The target is a DUF3304 domain-containing protein from Rhodocyclales.

Target sequence: MTTFNTRTTCGRMFMALILSVGISACGAGEPQSVGLTEIAYNYSQESFAWVKVNGKTVGTALEAVVPGAVGGGGSMCCFMLPVGTKQVEVYFEPAEGDGYTLTATIEKWWPDLAHYGVVHILPGRKVVMQVTPSAPLPRKDLLEAQQRALGLPVGTLFQMWSAGPRERIDGKE

Starting minibinder sequence: MILSDDTVFTKKQMKKIAFAFNGILKVLQEINPEDVEHVSEFHSLSKKYNDGDVMTVKDAKRILDILIRYAEDSQ

Structure prediction before any mutation:
């Protein structure tokens, strides 16, 4: 899917009295947002018709996986995330049963490196989010933690995604 | 029962067919972003589906028609 990212240019804001800096300075102080391509990975045994972050769809038709596996990974444009955001509400519409909302903590991130918003849907109705400079593979650490908790052999049970370069969560690389 | 193009799918119906719609839209997303006609129609349908808007029988027919035309053009 091709979408047009809206690039925010520095400009005048609505509060003229406060922001009367004119042409000599760009619009002041408004929180900037980054535009993210969203990826959703499903490590759980629930299927979801829709998954939304702050009302914006980030995943559709995410199928349940066998225990210890991961699926999903399609990308969706575009999600605007205010700089400095540390958590988001994630709405889940499961294939069976009623919709529900969880709070996802966003791992530390840097606006200059923010290109992807990656939602990891975990067993036990848990969710975490990361913001990355490139499209990461599913998190090996999250997958292996699930496998250990279930008493399964550690490693990929199916040929889903190969382990690629580790995505830095500290925003360096 | 006569189904009109304006008949809307209920939320329950949409959840049951969501995976089929997503599969079709993913195929269409992969074919060619440079096909202007398909791109415009695909964007409209994809946005409607992704936003969780109410979809109609007409919308479903349009998705299937695009897929069928793609399959015919690929032969």
């Amino acid at each position: 899917m091709t979408t047009f990212n809206t690039r925010t240019t520095c400009g005048r804001m609505f509060m003229a009295l406060i922001l009367s800096v004119g042409i000599s300075a760009c619009g002041a102080g408004e929180p900037q947002s980054v535009g993210l391509t969203e990826i959703a990975y499903n490590y759980s045994q629930e299927s979801f018709a829709w998954v939304k972050v702050n009302g914006k769809t980030v995943g559709t038709a995410l199928e349940a996986v066998v225990p210890g596996a991961v699926g999903g990974g399609g990308s969706m444009c575009c999600f605007m995330l205010p700089v400095g955001t540390k958590q988001v509400e994630v709405y889940f519409e499961p294939a069976e049963g009623d919709g529900y909302t969880l709070t996802a903590t966003i791992e530390k991130w840097w606006p200059d490196l923010a290109h992807y918003g990656v939602v990891h849907i975990l067993p036990g109705r848990k969710v975490v989010m990361q913001v990355t400079p490139s499209a990461p593979l599913p998190r090996k650490d999250l997958l292996e933690a699930q496998q250990r908790a279930l008493g399964l052999p550690v490693g990929t049970l199916f040929q889903m995604w190969s382990a690629g370069p580790r995505e830095r969560i500290d925003g360096k690389e | 029962m006569i189904l009109s193009d304006d008949t809307v799918f209920t939320k329950k119906q949409m959840k049951k067919i969501a995976f089929a719609f997503n599969g079709i839209l993913k195929v269409l997303q992969e074919i060619n972003p440079e096909d202007v006609e398909h791109v415009s129609e695909f964007h409209s349908l994809s946005k409607k589906y992704n936003d969780g808007d109410v979809m109609t029988v007409k919308d479903a027919k349009r998705i299937l028609d695009i897929l069928i035309r793609y399959a015919e053009d690929s032969q």

All structures and changes in binding described here are computed predictions, not measurements.

The first trial makes the binder edit p.Phe19Tyr in helix 1, where Phe19 rests against target Ser47, Ala61, Glu63 and Ala95. The edit is expected to reduce affinity, and the starting design remains the running best. The variant cannot be placed reliably on the target. Since tyrosine adds only a hydroxyl, the site may lack room or a hydrogen-bond partner for that group.

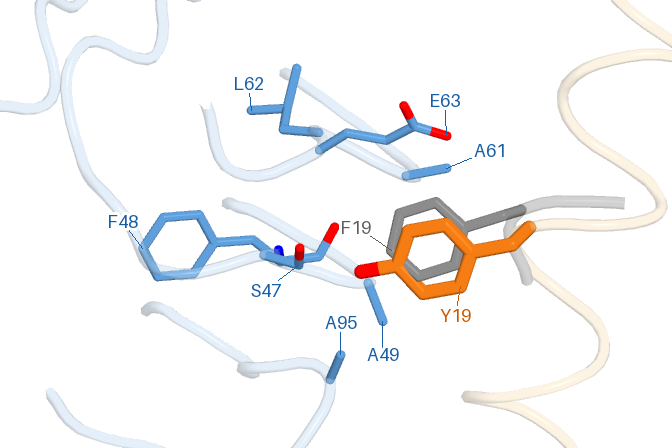
Binder edit p.Phe19Tyr near target Ser47, Ala61, Glu63 and Ala95, with the old side chain gray, the new one orange and target residues blue. Dashes in these pictures mark polar contacts in a single prediction; some don't hold up in repeat predictions, and the text doesn't count them.

Trial 2, p.Phe19Glu, replaces the same ring with an acidic side chain. It is predicted to destabilize the complex greatly, and no dependable binding mode emerges. Glutamate probably gives up nonpolar packing against the two target alanines while bringing a negative charge close to target Glu63.

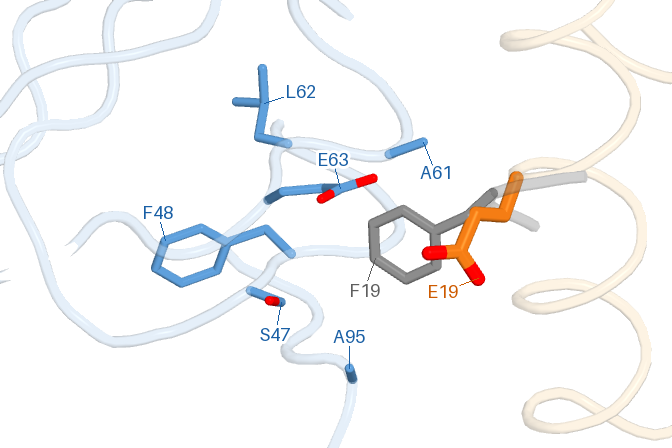
Binder edit p.Phe19Glu, overlaid on the earlier pose, with target Ser47, Ala61, Glu63 and Ala95.

In trial 3, p.Asn22Ile changes a helix 1 residue that hydrogen-bonds to target Thr60 and touches Ala61. The edit is computed to be unfavorable, and the binder's position becomes uncertain. An isoleucine side chain cannot form hydrogen bonds, which suggests that the polar amide is useful here.

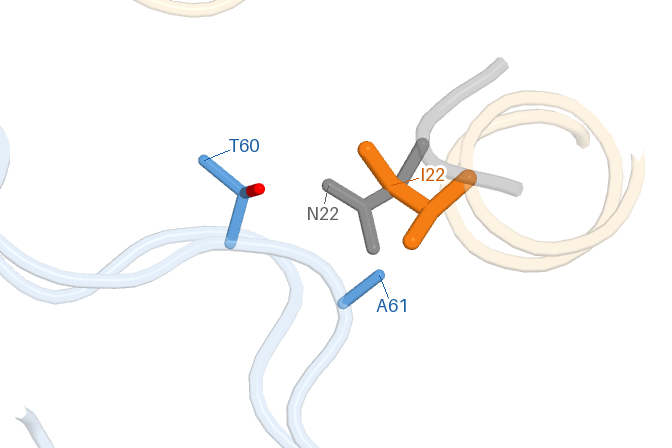
Binder edit p.Asn22Ile beside target Thr60 and Ala61.

Trial 4 introduces p.Tyr49Asn in helix 2. Binder Tyr49 lies against target Trp50 and Thr60, and its backbone hydrogen-bonds to Trp50. Predicted affinity is essentially unchanged, and the edit is not kept. Asn49 retains only the backbone bond, while binder Lys15 gains contact with target Trp50. The tyrosine ring thus seems dispensable, or its loss is offset.

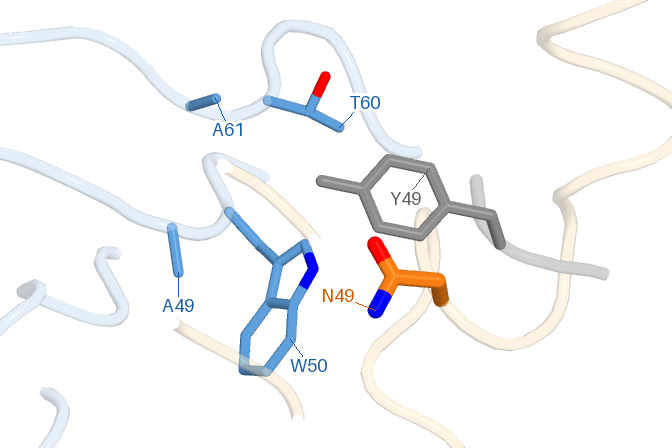
Binder edit p.Tyr49Asn near target Trp50 and Thr60.

Trial 5 applies p.Lys15Phe/p.Ser46Gln. Binder Lys15, in helix 1, forms a salt bridge with target Glu93, touches Ala49 and Ala95, and hydrogen-bonds to the backbone of Pro94 and Gly97. Binder Ser46, in helix 2, has no persistent target contact. The pair is expected to reduce affinity sharply and yields no reliable placement. Loss of the lysine's polar network is a plausible cause, although neither edit is tested alone.

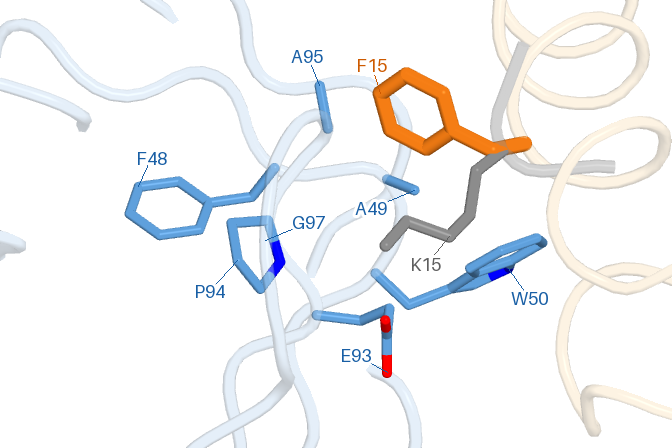
Binder edit p.Lys15Phe, overlaid on the earlier pose, with target Glu93, Pro94, Ala95 and Gly97.

In trial 6, p.Phe42Gln alters a helix 2 residue that makes no consistent contact with the target. The edit is predicted to destabilize the complex, whose arrangement becomes uncertain. Interface contacts do not explain this result; the phenylalanine may support the binder's own fold.

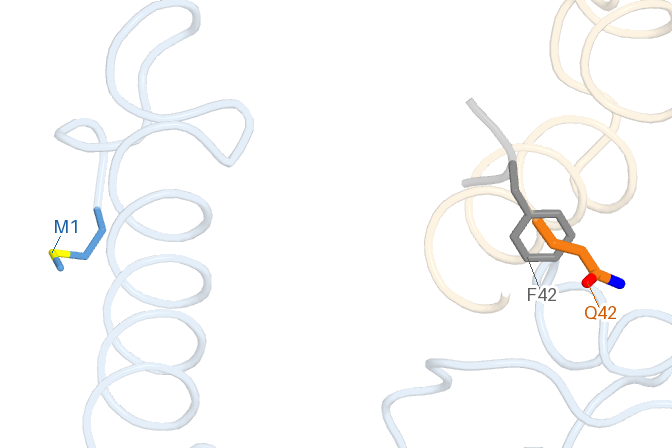
Binder edit p.Phe42Gln with target Met1.

Trial 7 makes two helix 1 edits, p.Lys11Tyr/p.Gln29Ser. Binder Lys11 forms a salt bridge with target Glu93, and binder Gln29 touches target Met1. The combination is computed to be unfavorable, and its contacts cannot be assigned with confidence. Either the missing charge or the shorter side chain at position 29 could be responsible.

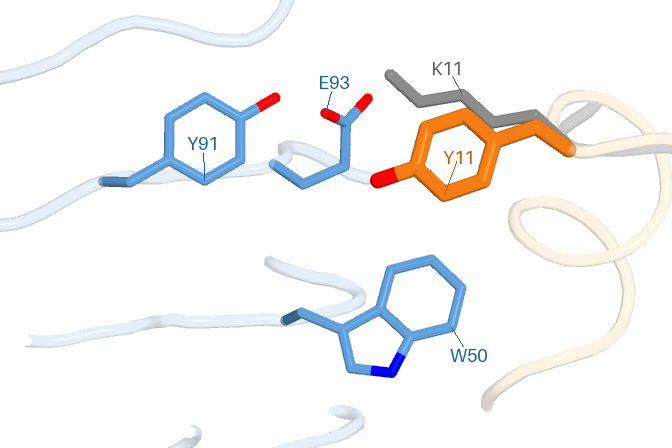
Binder edit p.Lys11Tyr near target Trp50, Tyr91 and Glu93.

Trial 8 applies p.Lys11Tyr alone, again replacing a charged partner of target Glu93. It too is expected to reduce affinity, with no well-defined binding mode. This edit is therefore enough to incur a penalty, probably because a neutral ring cannot replace the ion pair.

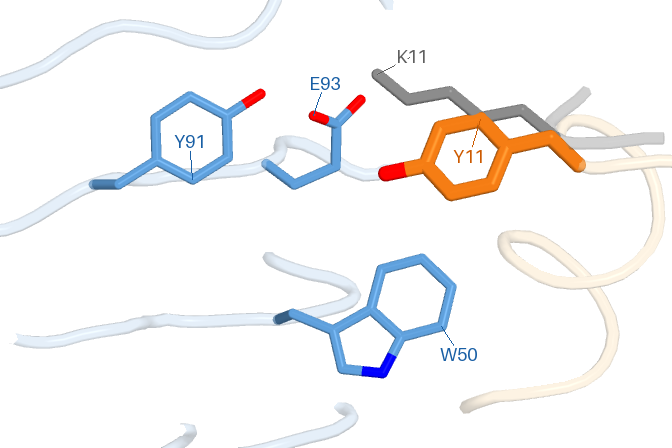
The single binder edit p.Lys11Tyr with target Trp50, Tyr91 and Glu93.

In trial 9, p.Met14Tyr replaces a helix 1 methionine that leans on target Trp50. The edit is expected to enhance affinity, and the variant becomes the running best. Tyr14 still meets Trp50, but the binder shifts: its Lys11 and Lys15 now also reach that tryptophan, and its Asn22 hydrogen-bonds to the backbone of target Ala61. Binder Tyr49 loses its bond to target Trp50 and its contact with Thr60, and binder Asn50 loses its backbone bond to target Thr57. An aromatic ring may match the flat indole better than a flexible methionine does.

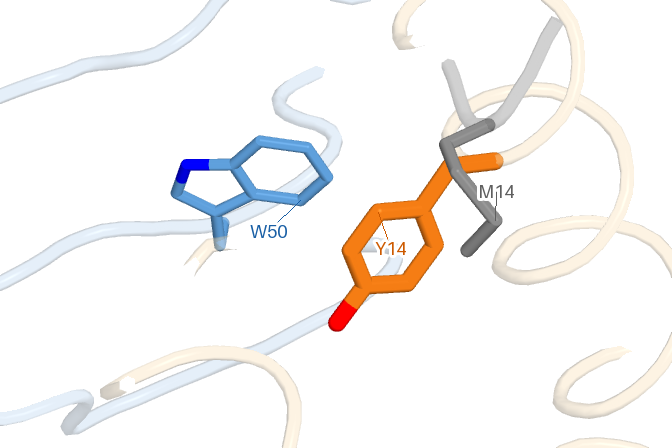
Binder edit p.Met14Tyr beside target Trp50.

Trial 10 introduces p.Lys47His/p.Val54Lys. In the running best, binder Lys47 of helix 2 forms a salt bridge with target Glu38, hydrogen-bonds to the Thr57 backbone and lies along Thr57, Met76 and Cys77. Binder Val54, in a loop, has no lasting target contact. The pair is computed to be strongly unfavorable. His47 only grazes Thr57, and Lys54 finds no regular partner. Binder Asn22 and Asn50 lose their hydrogen bonds to target Ala61 and Thr60, respectively, and binder Asp53 loses a salt bridge to target Lys52. These scattered losses may account for the result, but cannot be traced to one edit.

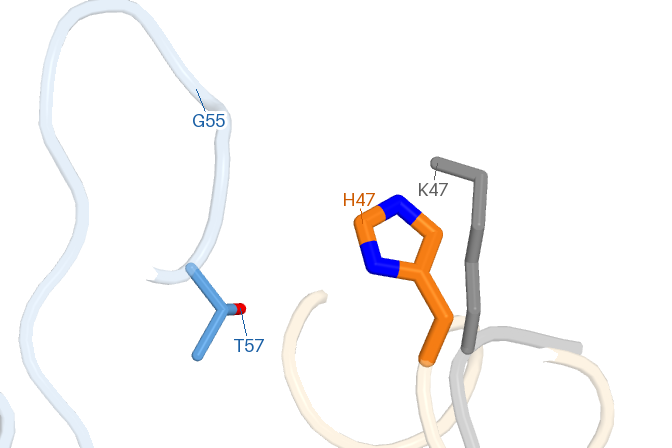
Binder edit p.Lys47His with target Gly55 and Thr57, the old binder overlaid on the new pose.

Trial 11 applies p.Tyr14Phe/p.Ala18Leu, one turn apart on helix 1. Binder Tyr14 contacts target Trp50, whereas binder Ala18 just brushes target Thr60 and Ala61. The pair is predicted to stabilize the complex, and both edits are carried forward. Phe14 and Leu18 each sit against Trp50. Binder Lys15 loses its bond to target Gly97, binder Lys47 no longer packs against target Thr57, and binder Asn50 trades its hydrogen bond to target Thr60 for simple packing. Broader nonpolar coverage of the indole is the likely benefit, though each edit's share is unknown.

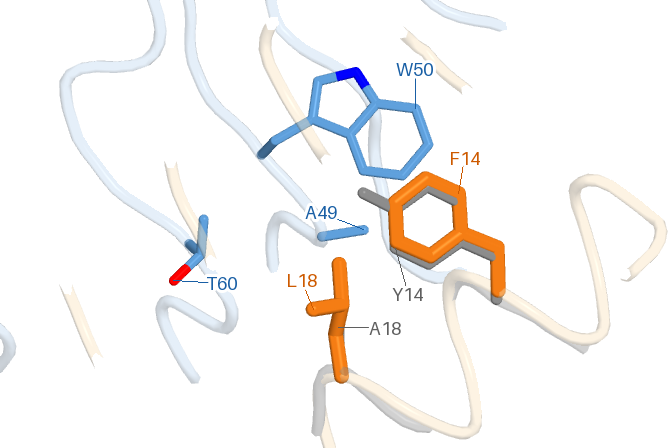
Binder edits p.Tyr14Phe/p.Ala18Leu with target Ala49, Trp50 and Thr60.

Trial 12 makes the edits p.Phe19Leu/p.Ser46Asp. Binder Phe19 now contacts target Ser47, Phe48, Ala49, Ala61, Glu63 and Ala95, while binder Ser46 still lacks a stable partner. The variant is expected to reduce affinity substantially and has no trustworthy bound position. Leucine may fill the ring's site poorly, consistent with the earlier edits there, but the new aspartate could also contribute.

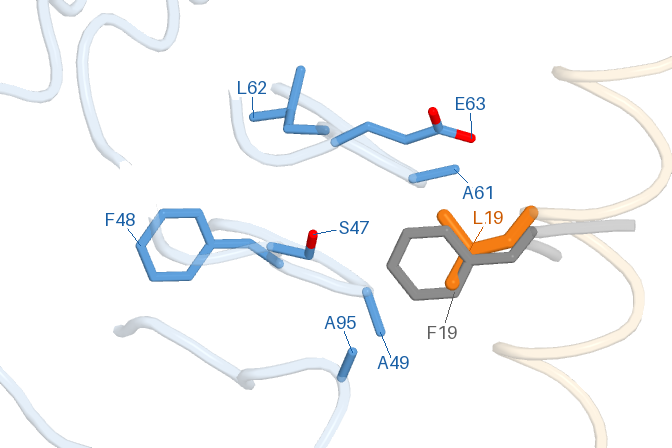
Binder edit p.Phe19Leu, overlaid on the earlier pose, with target Ser47, Phe48, Ala49, Ala61, Glu63 and Ala95.

In trial 13, p.Lys47Tyr replaces a lysine that here bonds to the backbone of target Thr57 and touches Met76 and Cys77. The edit is computed to be roughly neutral and is not adopted. Tyr47 spreads over target Thr57, Val58, Gly59, Thr60 and Met76. Binder Ser44 reaches target Met76, binder Asn50 again hydrogen-bonds to target Thr60, and binder Asp51 pairs with target Lys56, while a salt bridge between binder Lys26 and target Glu63 disappears. The gains and losses appear to cancel.

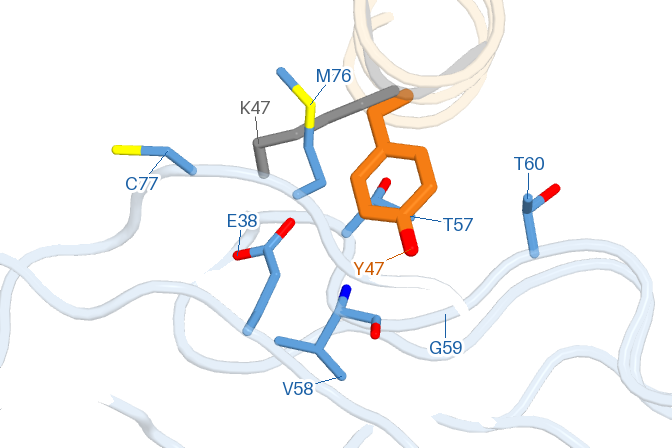
Binder edit p.Lys47Tyr near target Thr57, Val58, Gly59, Thr60 and Met76.

Trial 14, p.His43Asn, changes a helix 2 residue that rests on target Met76. It is predicted to destabilize the complex severely, leaving the new contacts unresolved. The smaller amide may fail to reproduce the packing of the imidazole ring against methionine.

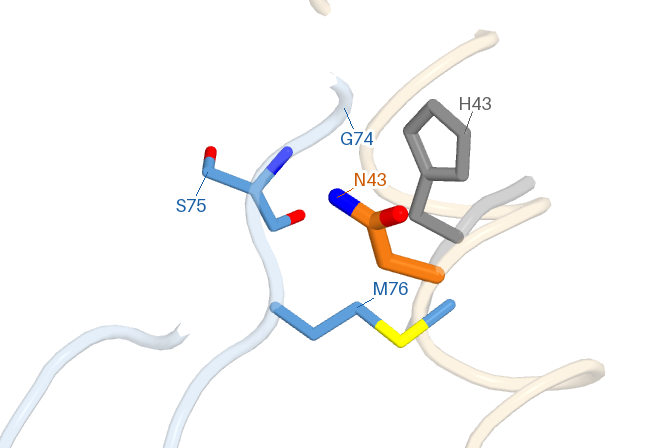
Binder edit p.His43Asn, overlaid on the earlier pose, with target Gly74, Ser75 and Met76.

In trial 15, p.Asp51Glu lengthens a helix 2 residue that touches target Lys56 and hydrogen-bonds to both the backbone and side chain of Thr57. The edit is computed to be unfavorable. Glu51 contacts both residues but keeps only the bond to the backbone. Binder Asn50 gains a bond to target Thr57 and leaves Thr60, and binder Lys26 loses its salt bridge to target Glu63. With charge conserved, the extra methylene probably disturbs the hydrogen-bond geometry.

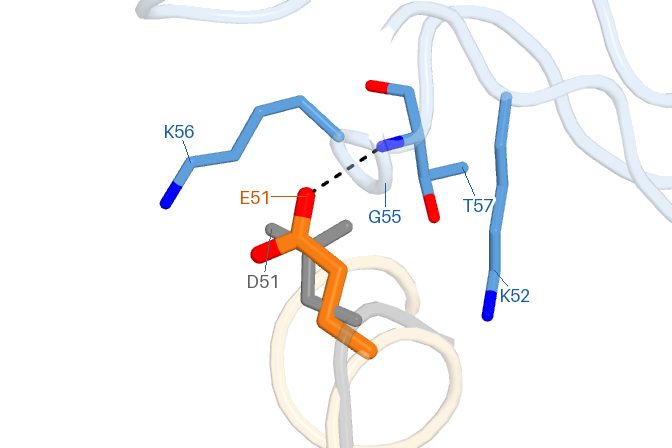
Binder edit p.Asp51Glu near target Lys52, Lys56 and Thr57.

Trial 16 introduces p.Asn50Ala in helix 2. Binder Asn50 touches target Trp50, Thr57 and Thr60, and its backbone hydrogen-bonds to target Lys52. The edit is expected to enhance affinity greatly and joins the running best. Ala50 keeps all of these interactions except the contact with Thr60. No new contact explains the gain; alanine may avoid the cost of burying an unpaired amide, and it also favors helix formation.

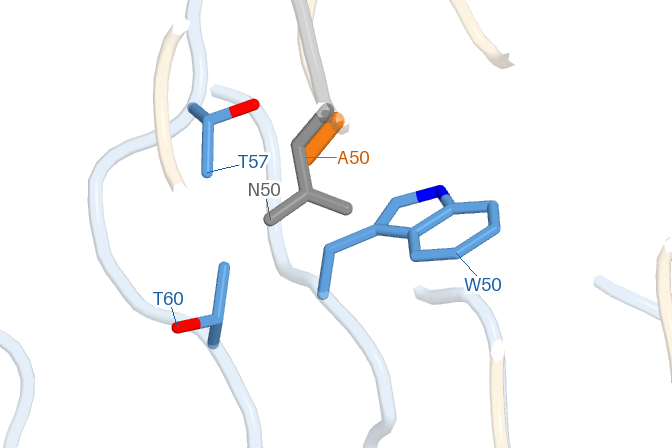
Binder edit p.Asn50Ala with target Trp50, Thr57 and Thr60.

Trial 17 repeats p.Lys47Tyr in the design carrying Ala50, where binder Lys47 forms a salt bridge with target Glu38, bonds to the Thr57 backbone and touches Met76 and Cys77. The predicted stability of the complex stays about the same, so lysine is retained. Tyr47 again covers target Thr57 through Thr60 and Met76, and hydrogen-bonds to the Val58 backbone. Binder Ser44, Ser46 and Asp51 gain interactions with target Met76, Thr60 and Lys56, respectively. These additions seem only to compensate for the lysine's lost interactions.

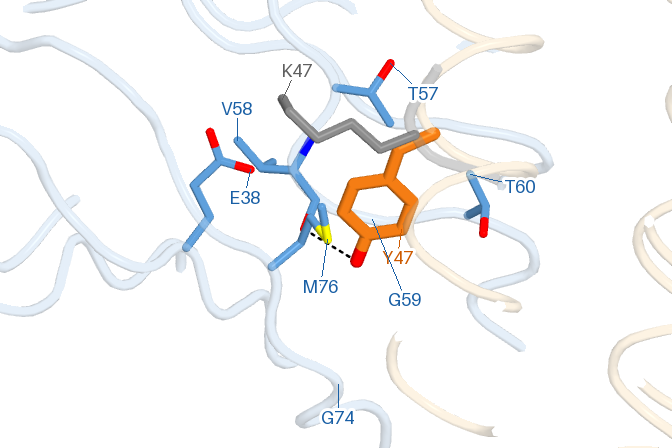
Binder edit p.Lys47Tyr near target Glu38, Thr57, Val58, Thr60 and Met76.

The overall best design comes from trial 16 and carries p.Met14Phe/p.Ala18Leu/p.Asn50Ala relative to the start. Together these edits are expected to enhance affinity greatly, and the interface is modelled with confidence.

Final minibinder sequence: MILSDDTVFTKKQFKKILFAFNGILKVLQEINPEDVEHVSEFHSLSKKYADGDVMTVKDAKRILDILIRYAEDSQ

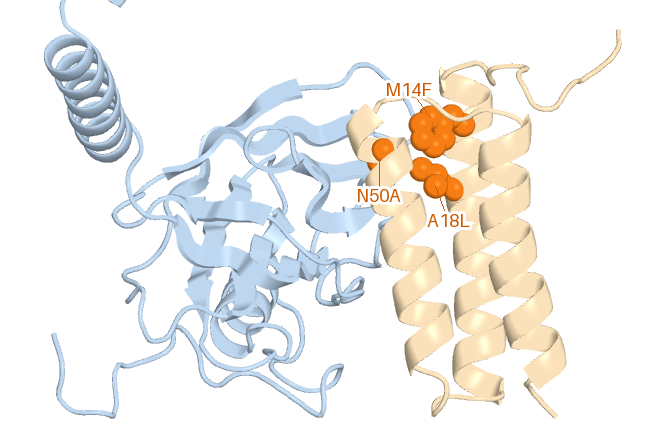
The final complex, with the target pale blue, the binder pale orange and side chains that differ from the start as orange spheres.

The predictions favor a binder that surrounds target Trp50 with nonpolar surface: an aromatic ring at binder position 14, leucine at 18 (tested only together with Phe14) and a small alanine at 50. On helix 1, they also favor Phe19 against the target patch around Ala61 and Ala95, lysines at 11 and 15 paired with target Glu93, and a hydrogen-bonding Asn22 beside target Ala61. On helix 2, they favor His43 against target Met76 and the short Asp51 bonded to target Thr57; nearby, binder Asp53 pairs with target Lys52, although it is never edited. Binder position 47 accepts lysine or tyrosine, and position 49 tolerates asparagine in the starting design.

The predictions argue against adding a hydroxyl or charge at binder position 19, exchanging the lysines at 11 and 15 for aromatic residues, placing isoleucine at 22, replacing the rings at 42 and 43 with amides, or lengthening Asp51. Extra contacts alone do not ensure higher predicted affinity: the largest computed gain comes from trimming a polar side chain beside target Trp50.